The target was a family 32 glycosyltransferase from Bacteroidales.

Target sequence: MAIPKIIHQVWEGRTEPCMPTRLQILARTWREQNPDWEYHLWNGEEMDELVEKHFPEYLSMYRSFPYNVQRWDTIRYMILYVYGGVYTDLDTECFKPIEPLLEDVMIGFGEEPPEHNFNSSMSTLIGNAFMVSEPRCGGWIDILKEITDAMLRDYPAQKVMHTTGPLMISRIFNTLKKRYKVTLFPYSKVTPVTKDDMGSYIYQGETASFHEKIKEAYCSHYFFGSWGTNFSFYN

Starting minibinder: LLELYDQLKYDSIEDLKQQIDIMFAEVKRLNAKVKEDYRLYIEEGLSKEEYEKSVDEFEDAAVIFLVINSNLPAKKAQ

Modelled complex:
């Protein structure tokens, strides 16, 4: 089976129906760089309908998440299971056509830069801001089961990351690789800049390293939560 | 601001560098405004909504600055 040429992004839109200008600009880069691809911006009603129709066994968990971002993390795994294609966070910029990344890929994740790996027992942190798959990859079901198990645990810090986010994926990544054909995209190709880099760029104007870091990249994640003063990214 | 972003032109490396300088000056100005509006919000009764508006303007400008910068490698390749 091939990866469908569909880009999925999420803006729940229940409180604020219109994306902020900054997110509209970034979302447009994906369409500009991949003009022959389908594009789907998922709203809250569509997300609820997907869970109700395709994942009724997870509906209670989905509705009871204490943090909105847990819902937004979980829905992206469900979207990729049902439809396949490419999921990207709204705070990402696309630099060039992404089709070459998808050659010989069944299910794929992006490596985060080594600076973000604060756990010495992990070899690398697996991001969830850029993910790809064929439809119906069982890896997404394994991820949903791990979320269920993680929600039963007590995480005193970084609860979102440990339950639905990158730390959860990183925890089961070796199991996923054993069961499925898993591709890990190098951070230089899909996540070239760090959280600290963003501070240097925005507050100091020190962008000399930006140009070099993105030279070989297809896209970049800008980690709005690390330098922005905070809006919900999927409100 | 989106309309303004749509009208930006990258006809040469000099044009792109000039736009980068202009946008960073705007980012600096808006950052200073956010800092002052935060003080006014906490100390002087500025509304949360007015403070959040200045944060939005700053963050919009910051993203435009980044996207302009990301185009610099492509312009040099010409």
């Amino acid at each position: 089976m091939a990866i469908p040429k569909i880009i999925h992004q999420v803006w729940e839109g229940r409180t604020e129906p219109c994306m902020p200008t900054r997110l509209q600009i970034l979302a447009r880069t994906w369409r500009e760089q991949n003009p022959d691809w389908e594009y789907h911006l998922w709203n809250g009603e569509e997300m609820d309908e997907l869970v109700e129709k395709h994942f009724p066994e997870y509906l209670s968990m989905y509705r009871s998440f204490p943090y909105n971002v847990q819902r937004w993390d979980t829905i992206r795994y469900m979207i990729l299971y049902v439809y396949g294609g490419v999921y990207t966070d709204l705070d990402t910029e696309c630099f060039k056509p992404i089709e070459p990344l998808l050659e010989d890929v069944m299910i794929g994740f992006g490596e985060e830069p080594p600076e973000h790996n604060f756990n010495s027992s992990m070899s690398t942190l697996i991001g969830n801001a850029f993910m790809v798959s064929e439809p119906r990859c069982g890896g997404w079901i394994d991820i949903l089961k791990e979320i269920t198990d993680a929600m039963l645990r007590d995480y005193p810090a970084q609860k979102v990351m440990h339950t639905t986010g990158p730390l959860m994926i990183s925890r089961i990544f070796n199991t996923l690789k054993k069961r499925y054909k898993v591709t890990l995209f190098p951070y230089s190709k899909v996540t070239p800049v760090t959280k600290d880099d963003m501070g240097s760029y925005i507050y100091q104007g020190e962008t000399a390293s930006f140009h070099e870091k993105i030279k070989e990249a297809y896209c970049s994640h800008y980690f709005f939560g690390s330098w922005g003063t905070n809006f919900s990214f999927y409100n | 601001l989106l309309e303004l972003y749509d009208q930006l032109k990258y006809d040469s490396i000099e044009d792109l560098k000039q736009q980068i300088d202009i946008m960073f000056a705007e980012v600096k100005r808006l950052n200073a405004k956010v800092k002052e509006d935060y003080r006014l919000y906490i100390e002087e009764g500025l509304s949360k909504e007015e403070y959040e508006k200045s944060v939005d303007e700053f963050e919009d400008a910051a993203v435009i600055f980044l996207v302009i910068n990301s185009n610099l490698p492509a312009k040099k390749a010409q």

All structures and binding changes here were computed by a model assessing each variant's interface; none were measured.

## Mutant 1

F58D, L66Y and K76Q together ranked far worse than the starting design, which remained the current lead. On binder helix 3, Phe58 had rested against target Ile202 and Tyr203, whereas aspartate only grazed Tyr203. Tyrosine at 66 gained hydrogen bonds to the target backbone but lost leucine's contacts with target Met198 and Tyr222. Position 76 made no steady contact either way. The new polar bonds probably could not repay the lost hydrophobic packing.

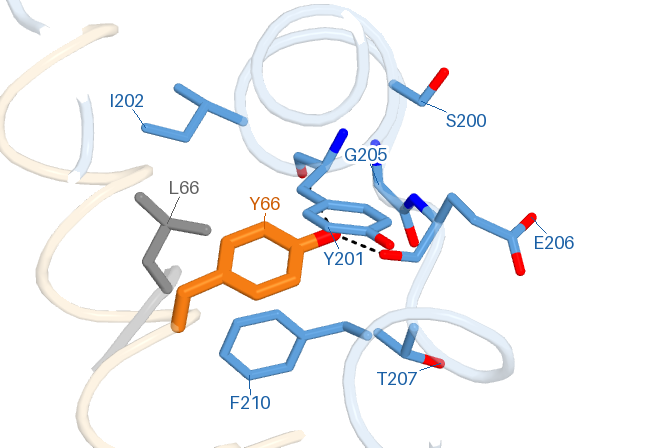
L66Y, with the old side chain in gray, the new one in orange and target residues, including Tyr201, Ile202, Glu206 and Phe210, in blue. Throughout, dashed lines are the polar contacts of just the one model drawn; some don't hold up in repeat predictions, and the text doesn't count them.

## Mutant 2

Predicted affinity was far lower with L2Y, F58L and V67K. Binder Tyr2, on helix 1, kept target Ile25 and added Thr21 and a hydrogen bond to Arg28, while binder Lys67 lay against target Thr29 and Glu93. Leucine at 58, however, only brushed target Ile202 and Tyr203, suggesting that a smaller hydrophobic group could not replace the ring.

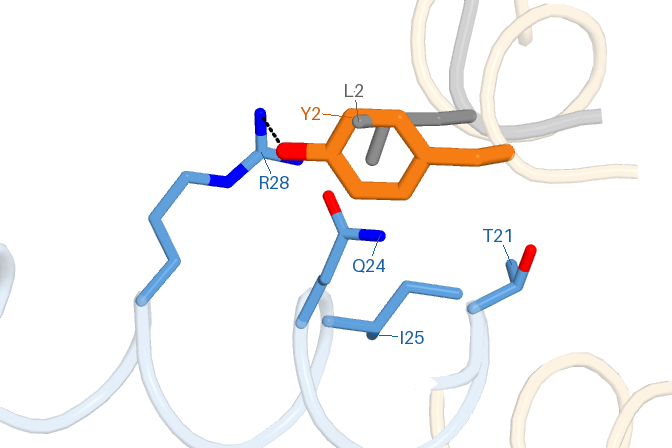
L2Y beside target Thr21, Gln24, Ile25 and Arg28.

## Mutant 3

The combination of Y5W, D6W and S70I ranked far worse. Binder Trp5 lost tyrosine's hold on target Ile25 and Arg28. Trp6 took over that surface, but without aspartate's salt bridge to Arg28. Isoleucine at binder position 70, lacking a hydroxyl, gave up serine's hydrogen bond to target Glu93. The binder also shifted, so the damage could not be localized.

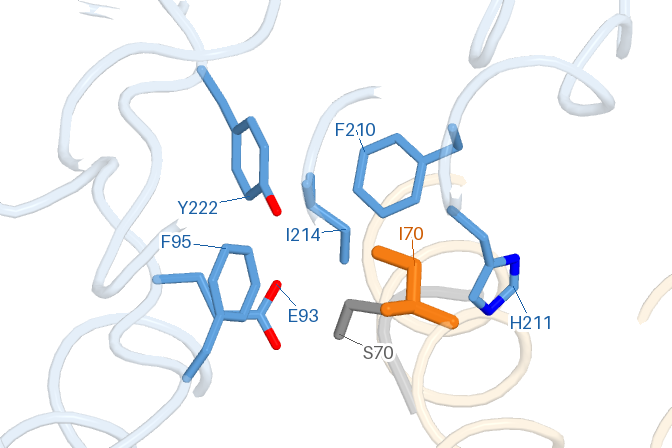
S70I with target Glu93, Phe95 and Phe210.

## Mutant 4

V55L, A62L and L66K gave a far lower predicted affinity. The model could not place this binder reliably, so only the old contacts were informative. Binder Val55 had touched target Thr229, Ala62 had fitted against target Ile202 and Trp227, and Leu66 had sat among target Met198, Tyr201, Ile202 and Tyr222. Crowding at 62 and a charge in nonpolar surroundings at 66 were plausible causes.

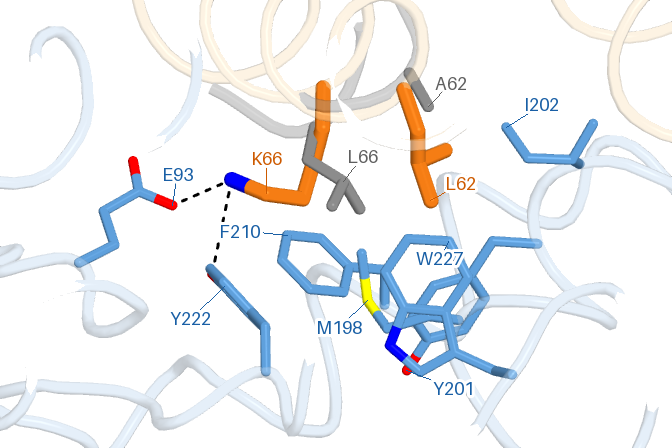
L66K and A62L with target Met198, Tyr201, Ile202, Tyr222 and Trp227.

## Mutant 5

With F24Y, E52R and E59D, the ranking was about level, and the current lead stayed. Tyr24, on binder helix 2, traded some packing for hydrogen bonds to the target backbone from Ile202 to Gly205. Binder Arg52 newly reached target Phe233 and Tyr234. The shorter Asp59 lost glutamate's salt bridge to target Arg22 and its hydrogen bonds to Thr229. Gains and losses may have cancelled.

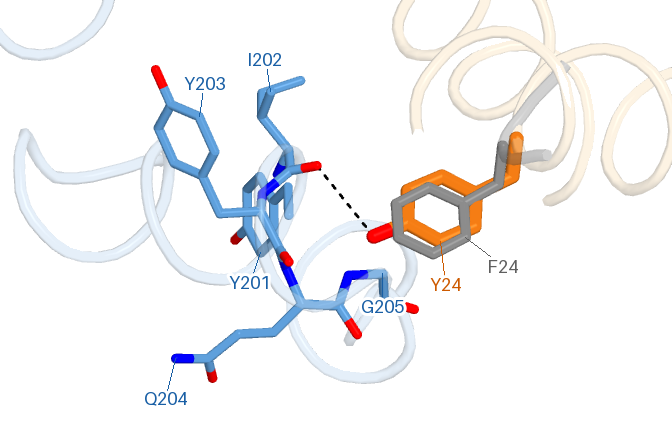
F24Y alongside target Ile202, Tyr203, Gln204 and Gly205.

## Mutant 6

A mutant carrying F24L, V67A and K76L ranked worse. Binder Phe24 had covered target Tyr203, Gln204 and Gly205, but leucine reached only Gly205. Binder Ala67 lost valine's contact with target Glu93, and position 76 still had no steady partner. The smaller side chains probably left surface uncovered, although a shift of the binder complicated that reading.

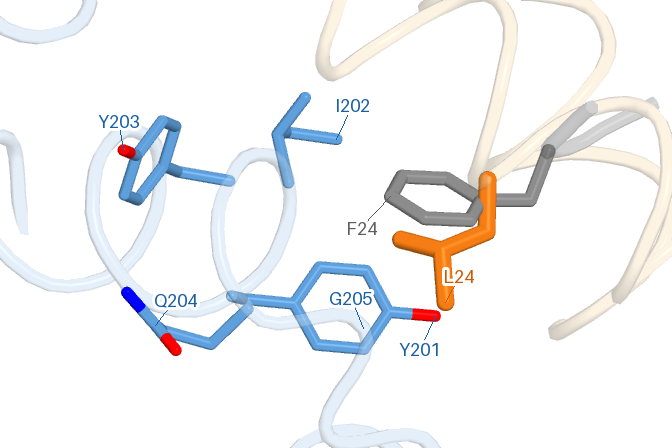
F24L near target Tyr203, Gln204 and Gly205.

## Mutant 7

Introducing L2A, F58Y and D60N lowered predicted affinity sharply. Binder Ala2 no longer reached target Ile25, and Tyr58 kept target Ile202 but lost Tyr203. Binder Asn60 preserved the hydrogen bond to the backbone of target Arg22 but, being neutral, could not keep the salt bridge. Even these conservative changes at 58 and 60 each removed an interaction, and either may have mattered.

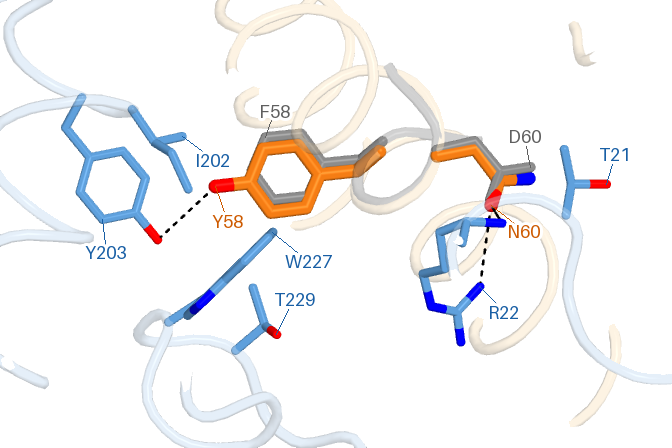
F58Y and D60N with target Thr21, Arg22, Ile202 and Tyr203.

## Mutant 8

F24W, D56S and E59M ranked better, and this mutant became the current lead. The larger ring of binder Trp24 added target Ile202 to the stretch from Tyr203 to Gly205. Binder Ser56 hydrogen-bonded to target Arg22 in place of a salt bridge. Met59 also gave up a salt bridge, but lay against target Arg22, Phe224 and Trp227, and binder Val63 and Leu66 now reached Trp227 too. Fuller hydrophobic packing seemed to outweigh two lost charge pairs, though no single mutation could be credited.

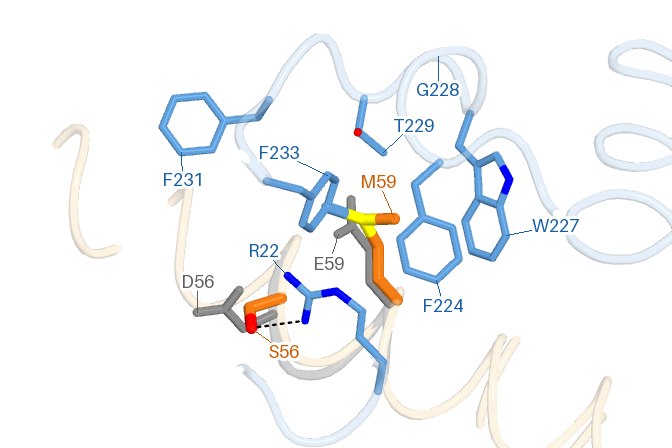
E59M and D56S with target Arg22, Phe224, Trp227 and Thr229.

## Mutant 9

Predicted affinity fell below the new lead's with D6Q, W24E and M59W. Binder Gln6 touched target Arg28 without a salt bridge, and Glu24 only skimmed the target loop that tryptophan had covered. Binder Trp59 kept methionine's partners, yet binder Ala62, Val63 and Leu66 all lost target Trp227. The bulky ring may have held its neighbors away.

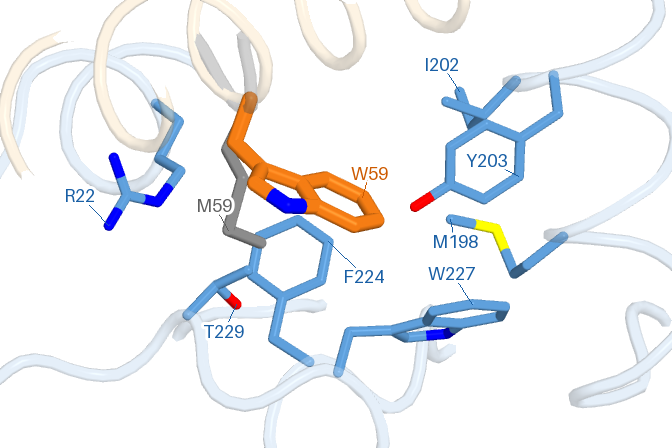
M59W against target Arg22, Phe224 and Trp227.

## Mutant 10

Y5M, D6E and F65M ranked far below the current lead. None of the new side chains held a steady contact, whereas binder Tyr5 had met target Ile25, Asp6 had paired with target Arg28, and Phe65 had rested on target Thr207. Keeping the negative charge at 6 was not enough to keep its salt bridge. Replacing two rings with flexible chains may have loosened both ends of the interface.

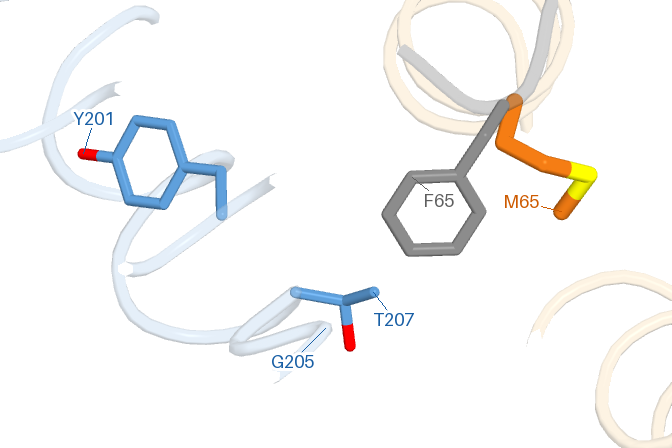
F65M near target Tyr201, Gly205 and Thr207.

## Mutant 11

Combining D37Y, E52M and P73V raised predicted affinity, and all three were carried forward. Binder positions 37 and 52 had no steady target contact before or after. Val73 kept proline's contacts with target His211 and Ile214 and added Lys215. Elsewhere, binder Tyr5 gained target Thr29 and a hydrogen bond to Glu32, while a few helix 3 contacts lapsed. Valine restored a backbone hydrogen-bond donor, which may have steadied the end of that helix.

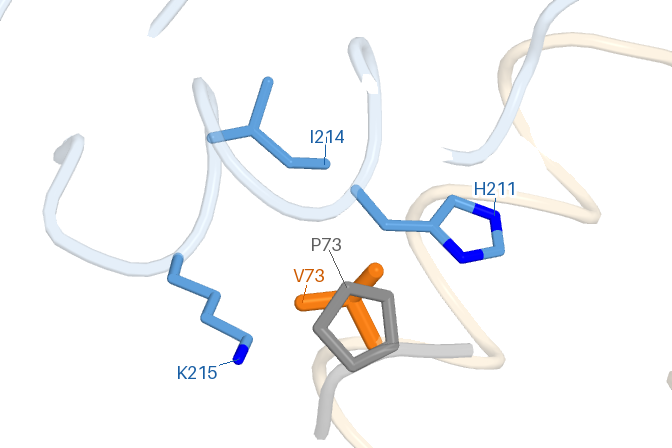
P73V beside target His211, Ile214 and Lys215.

## Mutant 12

L2A, Y38F and V73R left the ranking essentially unchanged and were not kept. Binder Ala2 lost target Thr21 and Ile25, while Phe38, on helix 2, gained target Phe231 and Tyr234. Binder Arg73 met the same three target residues as valine, presumably using its long aliphatic stem. Leu2 appeared dispensable here, which hinted that mutant 7 had suffered more from its other mutations.

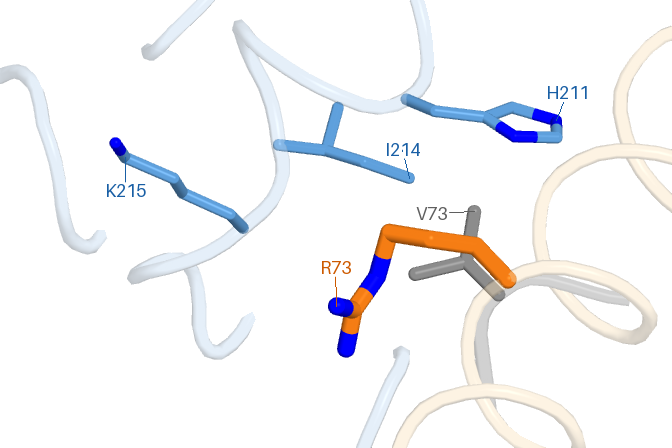
V73R with target His211, Ile214 and Lys215.

## Mutant 13

The ranking dropped steeply with K35L, F58N and L66P. Binder Leu35 lost lysine's faint contact with target Tyr234, and Asn58 left target Ile202 and scarcely met Tyr203. Binder Pro66 retained target Phe210 and Tyr222 but lost Met198, Tyr201, Ile202 and Trp227. Besides thinning this hydrophobic cluster, a mid-helix proline probably strained helix 3.

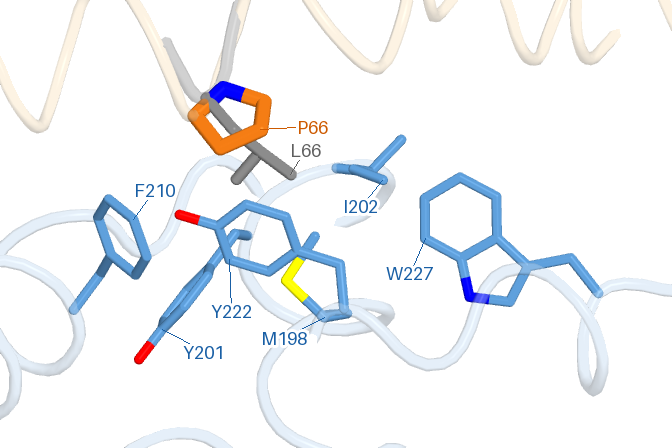
L66P among target Met198, Tyr201, Ile202, Phe210, Tyr222 and Trp227.

## Mutant 14

Predicted affinity held about steady with Y5F, K35N and M59F, so the current lead stood. Binder Phe5 kept all of tyrosine's packing without the hydrogen bond to target Glu32, suggesting that the ring mattered more than the hydroxyl. Binder Asn35 made no steady contact. Phe59 stayed against target Arg22 and Trp227 and exchanged Phe224 for Phe231, apparently an even trade.

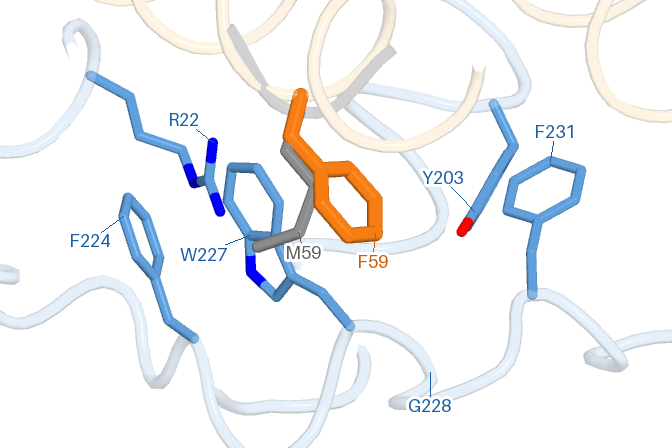
M59F with target Arg22, Phe224, Trp227 and Phe231.

## Mutant 15

Y38W, V63L and L66R together ranked far worse. Binder Trp38 gained target Phe231, but Leu63 exchanged target Phe224 and Trp227 for Ile25. Binder Arg66 formed a salt bridge with target Glu93 while losing Met198, Ile202, Tyr222 and Trp227. As with Tyr66 earlier, a new polar interaction seemed a poor substitute for leucine's fit.

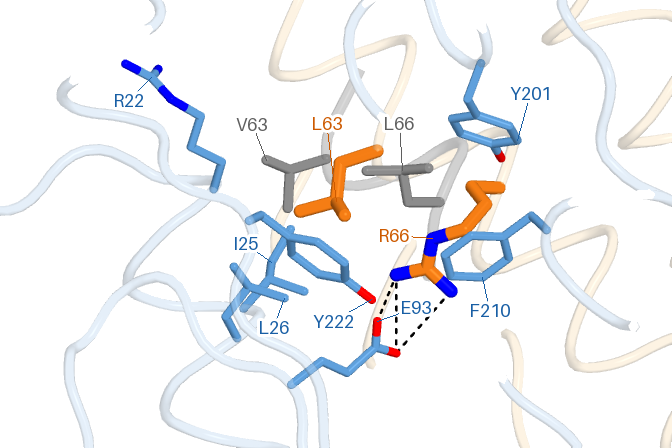
L66R and V63L with target Ile25, Leu26, Glu93, Tyr201 and Phe210.

## Mutant 16

For K35H, N69P and L72Q, predicted affinity was much lower. Binder His35 settled against target Tyr234, but Pro69 lost asparagine's contacts with target Thr207, Phe210 and His211, including the hydrogen bond to His211. Binder Gln72 lost leucine's slight contact with the same histidine. The binder shifted, perhaps because proline distorted helix 3.

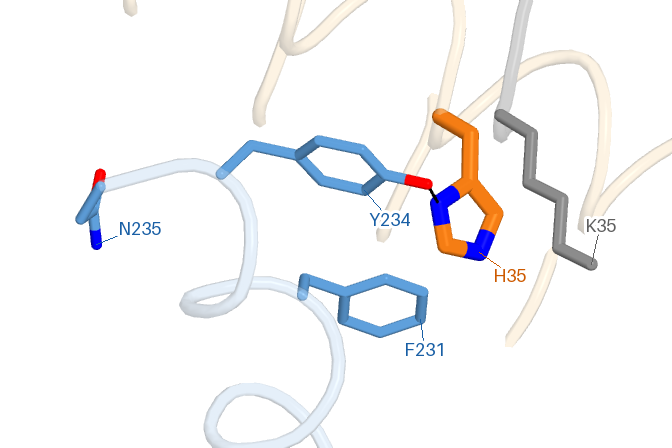
K35H near target Phe231, Tyr234 and Asn235.

## Mutant 17

F58D, V67R and L72Q ranked far worse than the current lead. No dependable binding arrangement emerged, so the new contacts could not be read. Binder Val67 had only lightly met target Ile25, Leu26 and Glu93, and Leu72 target His211. Losing binder Phe58 from target Ile202 and Tyr203 was a likely contributor, though arginine might also have been too large at 67.

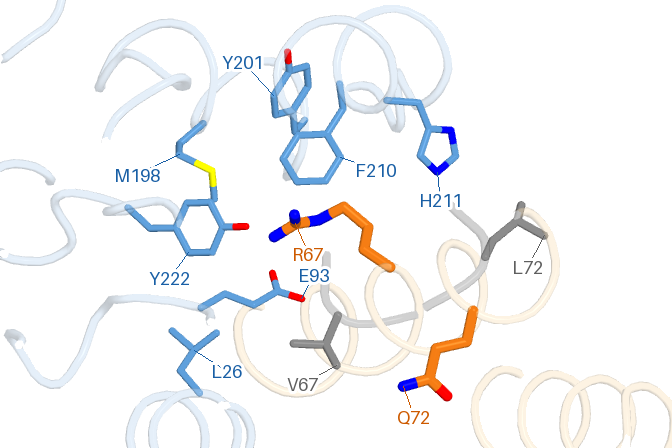
V67R and L72Q with target Leu26, Glu93, Phe210 and His211.

## Mutant 18

With D11M, I64M and K76E, the design ranked better and became the current lead. Binder position 11, in a loop, and position 76 had no steady target contact in either form, and Met64 grazed target Ile25 as isoleucine had. Binder Phe65 gained target Gly205 and Ser70 regained Phe210, but the mutated residues' own contacts did not explain the improvement.

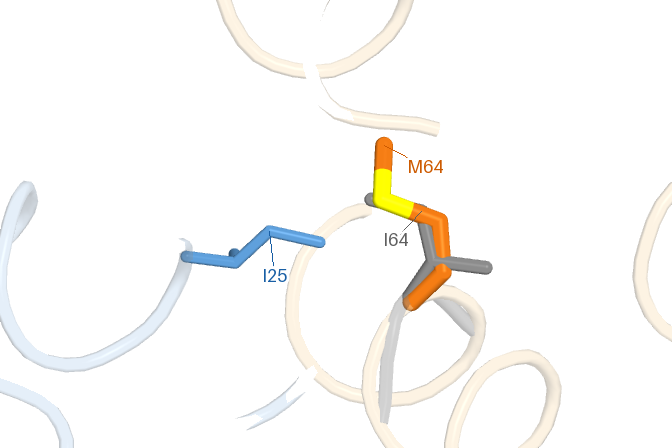
I64M beside target Ile25.

## Final design

Mutant 18 was the best overall, combining its mutations with those of mutants 8 and 11. It ranked far better than the start, and its interface was predicted with confidence.

Final sequence: LLELYDQLKYMSIEDLKQQIDIMWAEVKRLNAKVKEYYRLYIEEGLSKEEYMKSVSEFMDAAVMFLVINSNLVAKEAQ

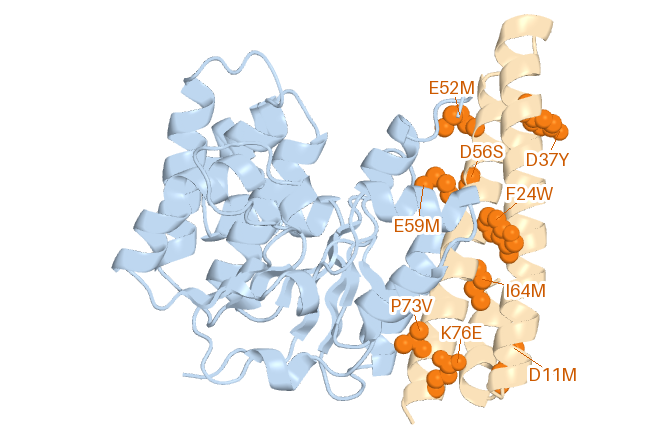
The final complex, with the target in pale blue, the binder in pale orange and side chains that differ from the start as orange spheres.

## What the target wants

The predictions favored a hydrophobic face on binder helix 3: Phe58 against target Ile202 and Tyr203, small Ala62 and Val63 beside target Trp227, and Leu66 among target Tyr201, Phe210, Tyr222 and Trp227. Every mutant altering one of these ranked far worse, although each carried other mutations too. Methionine at binder position 59 suited target Phe224 and Trp227, and phenylalanine appeared acceptable.

Around this core, the model preferred aromatic rings: tryptophan at binder position 24 over target Ile202 to Gly205, tyrosine or phenylalanine at 5 against target Ile25 and Arg28, and phenylalanine at 65 by target Thr207. The favored polar pairs joined binder Asp6 to target Arg28, Ser56 and Asp60 to target Arg22, Asn69 to target His211, and Ser70 to target Glu93. Valine or arginine fitted at binder position 73.

The predictions argued against charged or polar groups at binder positions 58 and 66, extra bulk at 62 and 63, tryptophan at 59, non-aromatic residues at 5 and 24, and prolines within helix 3. Added hydrogen bonds and salt bridges did not rescue mutants that had lost core packing.